Designing a minibinder against a DUF123 domain-containing protein

The target is a DUF123 domain-containing protein, and the sequence used here may represent just one domain of it.

Target sequence: MKGVYTLILLLRKKKKVYKWSLQPGYYYYTGSALNNLEARVKRHFKKEKRKRWHIDYLTTDDDVELIGAICAGTNVKMECKVNRAISKLGEVIVGFGSSDCKSKCGGHLFRTEELKRSEILMEYRRLGLNPYVISFTAV

The binder is a miniprotein of 78 residues.

Starting design: QKFGMRIVLKGDDLQVLDKKGEIEFPTSPVQREALEALSALTDKKLREVIRKLGKNGVLDFNEKKALREFIKEVKKYQ

The site centres on a target strand, Tyr132 to Ile134, and its flanking loops, which include Asn130, Ser135 and Phe136. Nearby helices contribute Glu38, Val41, Lys42, Phe45, Arg117 and Arg125. All structures and binding outcomes here are computed predictions, with no affinity measurements behind them. Each design is compared with the parent sequence, meaning the best design up to that point.

1. Changing binder Leu14 to Glu gives a much poorer predicted binder. In the parent sequence, this residue of the second strand makes a backbone-to-backbone hydrogen bond with target Ser135. The variant cannot be placed reliably on the target. Glutamate has the same backbone groups, so the likely problem is its charged side chain, or the loss of a hydrophobic one that supports the strand. The edit is dropped.

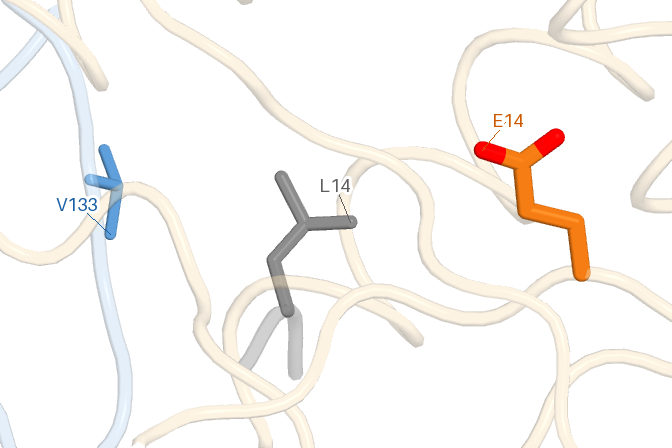
Leu14 to Glu, laid onto the parent's pose near target Val133, with the old side chain gray, the new one orange and target residues blue. These views use one predicted model apiece and draw its polar contacts as dashes; the text goes by what most predictions agree on, which may be fewer bonds.

2. With binder Pro26 changed to Ile, the design is predicted to bind far more weakly. The loop proline rests against target Glu38 and Tyr132, whereas the variant has no trustworthy docked arrangement. Proline's ring restrains the backbone, and isoleucine may be unable to hold the loop in the same shape. Pro26 stays.

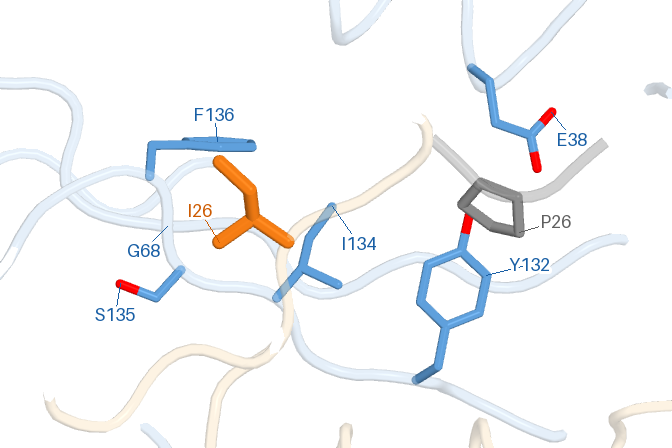
Pro26 to Ile, laid onto the parent's pose, with target residues including Glu38, Tyr132 and Ile134.

3. Editing binder Ser39 to Met weakens predicted binding greatly. This serine in the first helix touches target Tyr132 and hydrogen-bonds to the backbone of Val133, while its own backbone bonds to Arg125. The variant's position on the target is uncertain. Methionine lacks the hydroxyl and needs more room, and either could explain the result. The parent sequence is kept.

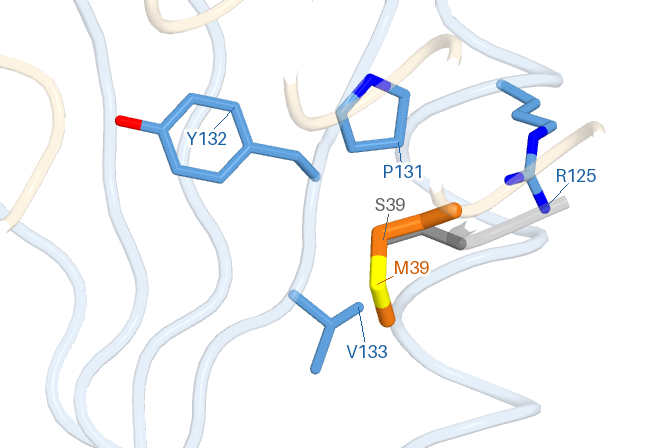
Ser39 to Met, laid onto the parent's pose beside target Arg125, Pro131, Tyr132 and Val133.

4. Changing binder Ile23 to Thr gives a design that is predicted to bind more tightly. The loop residue lies against target Phe136 both before and after, so the contacts do not explain the gain. Threonine keeps isoleucine's branched shape while being smaller and more polar, which might suit a partly exposed position. This design becomes the parent sequence.

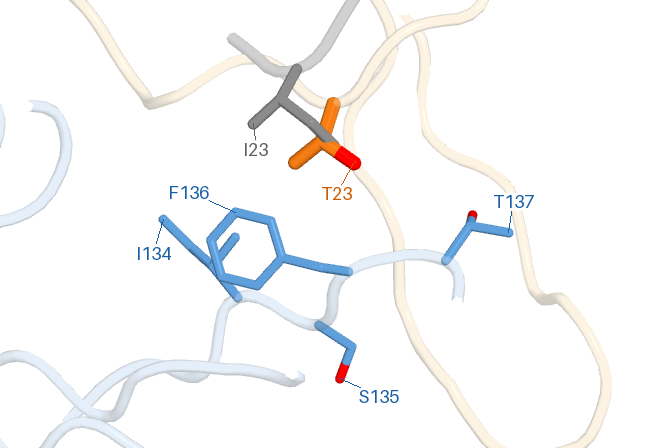
Ile23 to Thr, with target Ile134, Ser135, Phe136 and Thr137.

5. With binder Leu35 changed to Arg, predicted binding is much weaker. Leucine reaches from the first helix to target Tyr132, and with arginine no dependable complex emerges. A long, charged side chain is probably a poor substitute for a compact hydrophobic one against this aromatic ring. The edit is discarded.

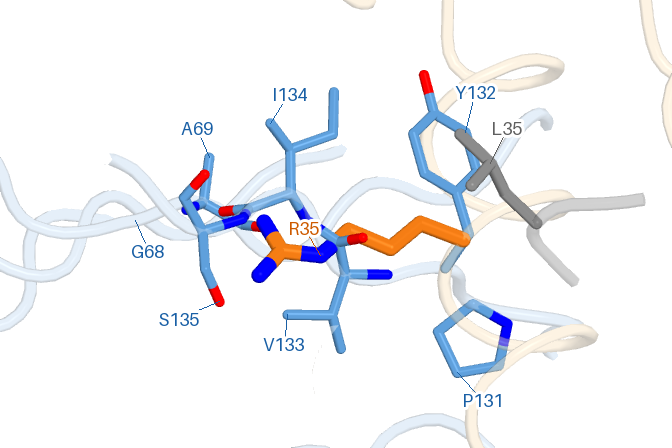
Leu35 to Arg, laid onto the parent's pose, with target residues including Tyr132, Val133 and Ile134.

6. Editing binder Pro26 to Met produces a far poorer predicted binder. Proline's contacts with target Glu38 and Tyr132 again give way to an uncertain placement. Since both branched isoleucine and flexible methionine fare badly, hydrophobicity alone seems insufficient, and the ring's shape or rigidity probably matters. The parent sequence is unchanged.

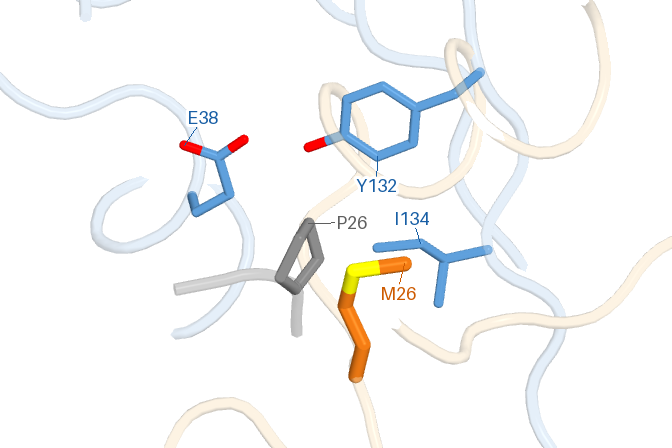
Pro26 to Met, laid onto the parent's pose near target Glu38, Tyr132 and Ile134.

7. Changing binder Leu35 to Phe makes the design a much poorer predicted binder. Phenylalanine keeps the contact with target Tyr132 and adds Ile134, and binder Leu14 gains a backbone hydrogen bond with target Phe136. However, binder Asp13 loses its salt bridge to target Arg117 and its contact with Ser135, and binder Thr23 leaves target Phe136. The larger ring appears to shift the binder, so a local gain comes at a cost elsewhere. Leu35 is retained.

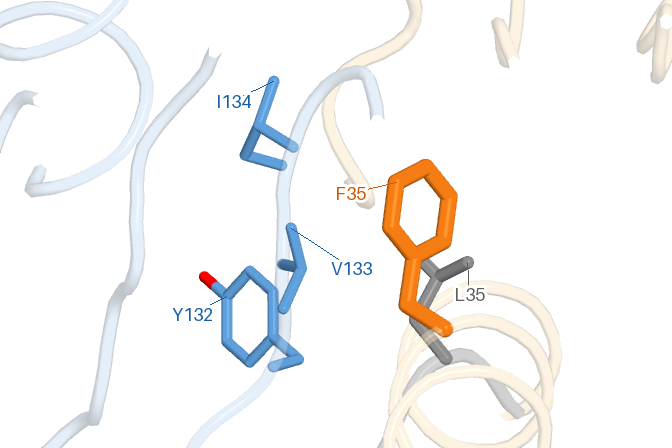
Leu35 to Phe, with target Tyr132, Val133 and Ile134.

8. With binder Ser39 changed to Ala, the design is predicted to bind much more weakly. Serine touches target Tyr132 and bonds to the Val133 backbone, but the alanine variant finds no convincing placement. Alanine simply removes the hydroxyl, so crowding is an unlikely cause. Taken with methionine, this points to the hydrogen bond as the feature that matters. Ser39 stays.

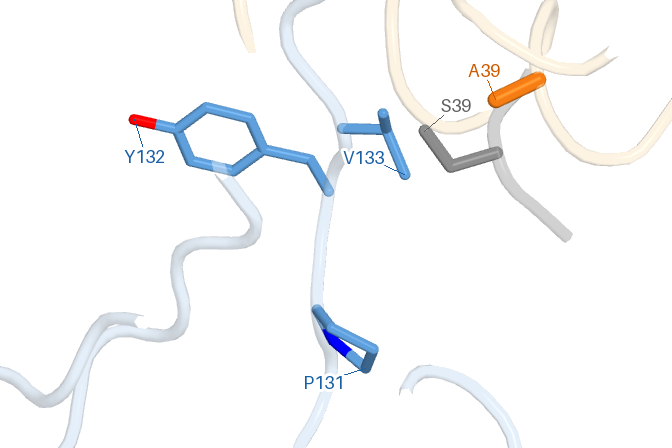
Ser39 to Ala, laid onto the parent's pose beside target Pro131, Tyr132 and Val133.

9. Editing binder Phe25 to Leu sharply reduces predicted binding. From its loop, the phenylalanine nestles among target Glu38, Val41, Lys42, Ile134 and Phe136. With leucine, the complex is no longer predicted with any certainty. Leucine is also hydrophobic, but probably cannot fill this space as a broad, flat ring does. The edit is not kept.

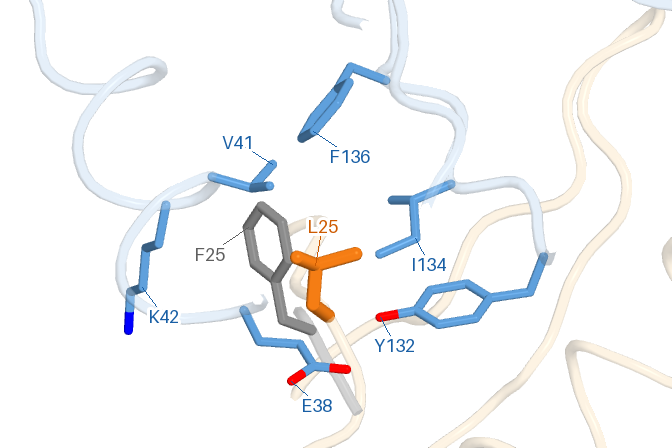
Phe25 to Leu, laid onto the parent's pose, with target residues including Val41, Lys42, Ile134 and Phe136.

10. Changing binder Glu36 to Gln yields a better predicted binder. Both side chains extend from the first helix to touch target Asn130 and Tyr132. Glutamate hydrogen-bonds to Asn130, while glutamine bonds specifically to that residue's backbone. An amide can donate a hydrogen bond, which a carboxylate cannot, and costs less to bury, so either property may help. Gln36 joins Thr23 in the parent sequence.

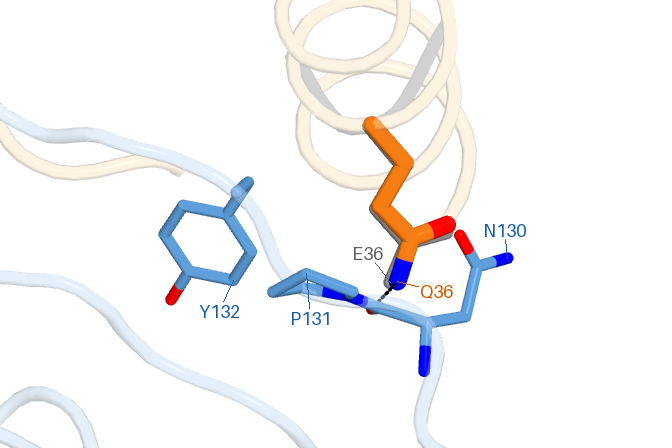
Glu36 to Gln, with target Asn130, Pro131 and Tyr132.

11. With binder Leu14 changed to Ser, predicted binding falls steeply. In the current parent sequence, leucine only grazes target Ser135, yet the serine variant cannot be docked reliably. So marginal a contact hardly explains the loss. Serine and glutamate are both polar, which suggests that a hydrophobic side chain here helps the binder hold its own shape. The edit is dropped.

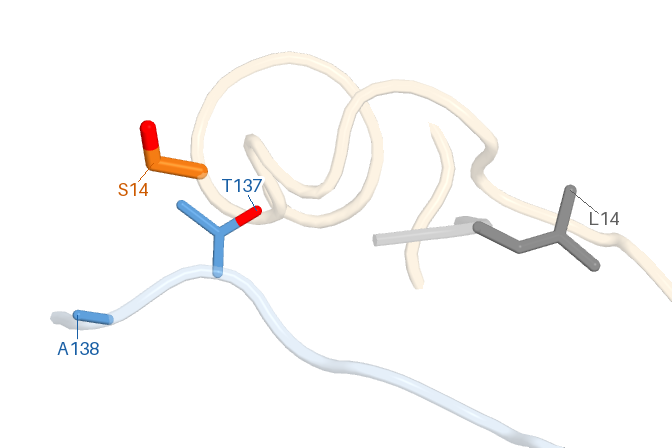
Leu14 to Ser, laid onto the parent's pose near target Thr137 and Ala138.

12. Editing binder Phe25 to Gln gives a design predicted to bind far more weakly. The parent's ring contacts target Glu38, Val41, Lys42, Phe45, Ile134 and Phe136, while the variant's binding geometry is in doubt. Glutamine brings a polar group to a largely hydrophobic patch and, like leucine, lacks the aromatic ring that this patch seems to need. Phe25 remains.

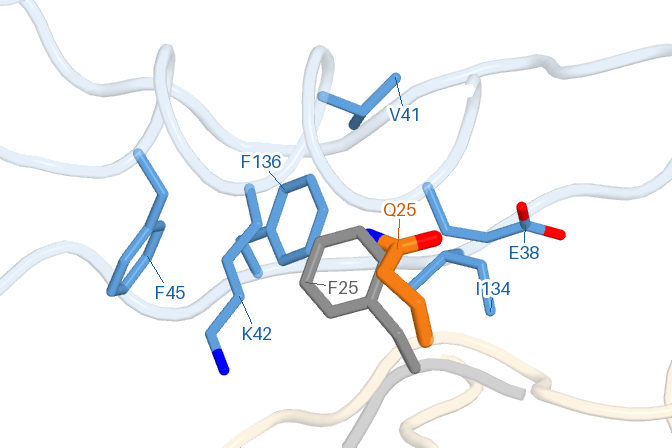
Phe25 to Gln, with target residues including Val41, Phe45, Ile134 and Phe136.

13. Changing binder Leu14 to Ile tightens predicted binding. Leucine only brushes target Ser135, and isoleucine makes no persistent contact with the target in this design, so contacts do not account for the improvement. Isoleucine preserves size and hydrophobicity, and its branching near the backbone favors strands, so it may steady the binder. Ile14 is carried forward.

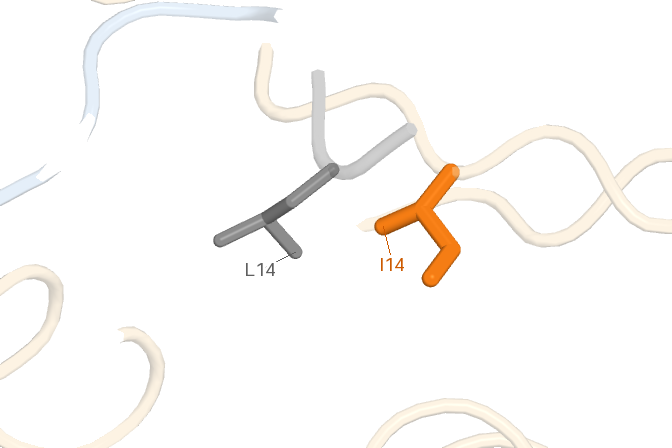
Leu14 to Ile, with the old binder laid onto the new pose and no target residue close enough to draw.

14. With binder Glu63 changed to Ser, the design is predicted to bind more tightly. Neither residue at this loop position has a lasting contact with the target. An effect on loop shape or overall charge is possible, but the contacts offer no explanation. Ser63 enters the parent sequence.

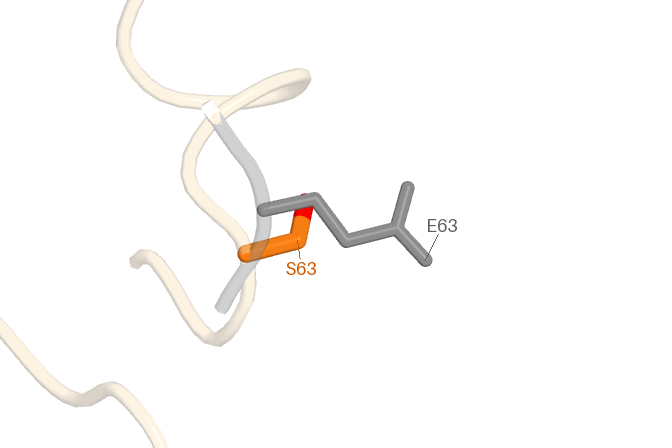
Glu63 to Ser, with no target residue close enough to draw.

15. Editing binder Leu35 to Tyr results in a much poorer predicted binder. Like phenylalanine, tyrosine keeps leucine's contact with target Tyr132 and also reaches Ile134. Meanwhile, binder Val16 loses target Phe136, and binder Thr23 loses target Ser135, both contacts of the current parent sequence. Arginine, phenylalanine and tyrosine are all larger than leucine, suggesting that space here is limited. The edit is discarded.

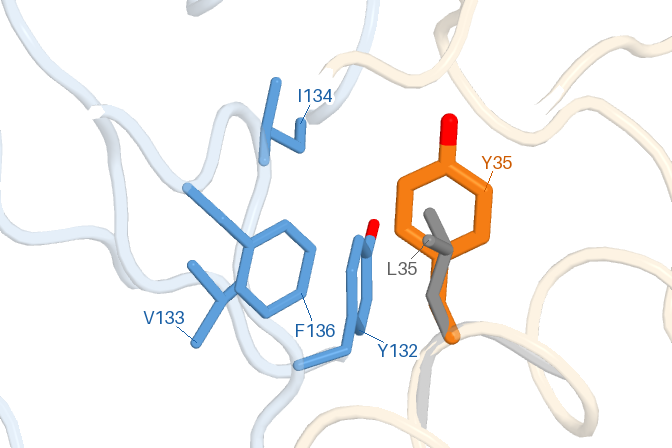
Leu35 to Tyr, with target Tyr132, Val133, Ile134 and Phe136.

16. Changing binder Lys10 to Asn weakens predicted binding. This position in the first strand does not consistently touch the target with either residue, so the contacts leave the result unexplained. Asparagine removes a positive charge and is generally less suited to strands, which could affect the binder indirectly. Lys10 is kept.

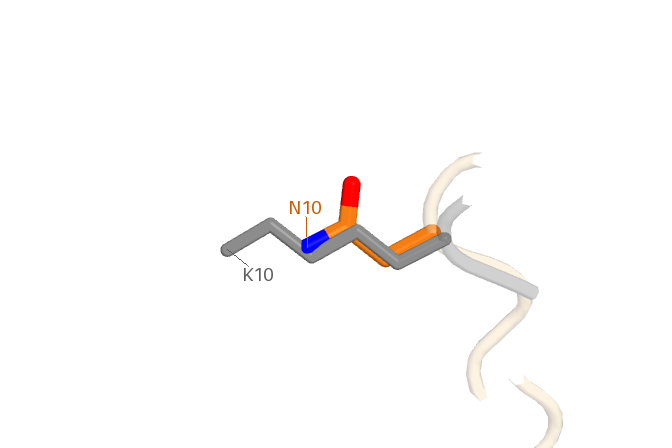
Lys10 to Asn, with no target residue close enough to draw.

17. With binder Ile14 changed to Trp, the design is predicted to bind much more weakly. In the current parent sequence, isoleucine does touch target Phe136, whereas tryptophan meets Val133 instead. Binder Phe25 gains contact with target Glu38, but binder Val16 and Leu46 both lose target Phe136. The bulky ring probably disrupts the hydrophobic cluster around that residue, so size seems to matter here as well as hydrophobicity. Ile14 stays.

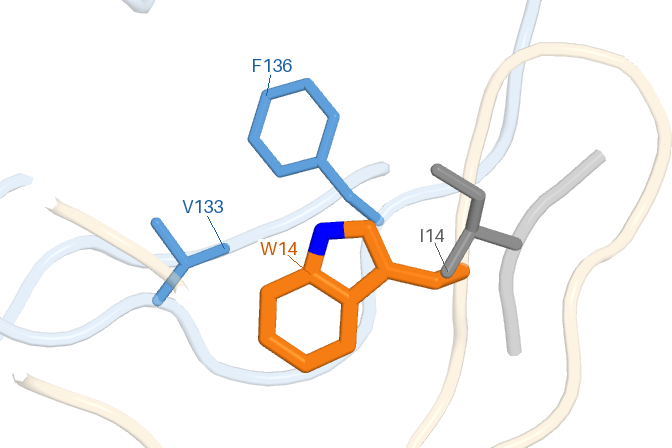
Ile14 to Trp, with target Val133 and Phe136.

The best design overall is design 14, which carries Leu14 to Ile, Ile23 to Thr, Glu36 to Gln and Glu63 to Ser. It is predicted to bind far more tightly than the starting design, and its interface is modelled with confidence.

Final sequence: QKFGMRIVLKGDDIQVLDKKGETEFPTSPVQREALQALSALTDKKLREVIRKLGKNGVLDFNSKKALREFIKEVKKYQ

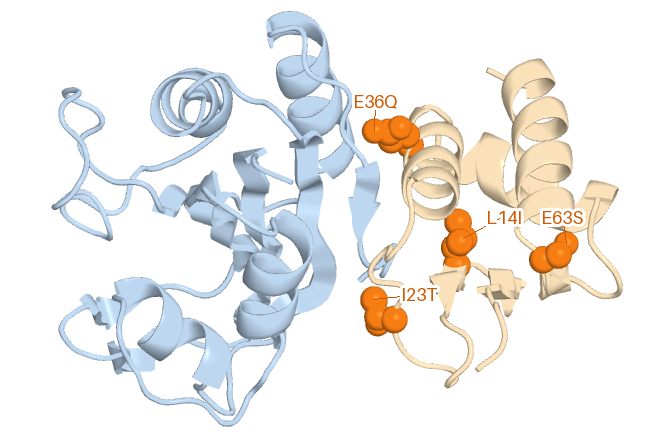
The whole final complex, with the target pale blue, the binder pale orange and the side chains that differ from the start as orange spheres.

Against this target, the predictions favor a close fit around its Tyr132 to Phe136 stretch. They call for an aromatic ring at binder position 25, where Phe lies against target Val41, Lys42, Phe45 and Ile134. Target Tyr132 is best met by the binder's rigid Pro26 and moderately sized Leu35. Beside these, a small hydroxyl at binder position 39 bonds to the target's Val133 backbone, and an amide at position 36 bonds to its Asn130 backbone.

Target Phe136 is covered by binder Ile14, Val16 and Leu46, with a medium-sized, branched hydrophobic residue preferred at position 14. Binder Arg32 and Asp43 form salt bridges with target Glu38 and Arg117, although neither was edited, nor were Val16 and Leu46. The predictions also favor binder Thr23, Ser63 and Lys10, for reasons the contacts do not reveal. They disfavor polar or very bulky residues at position 14, larger ones at 35, and losing the ring at 25, the proline at 26 or the hydroxyl at 39.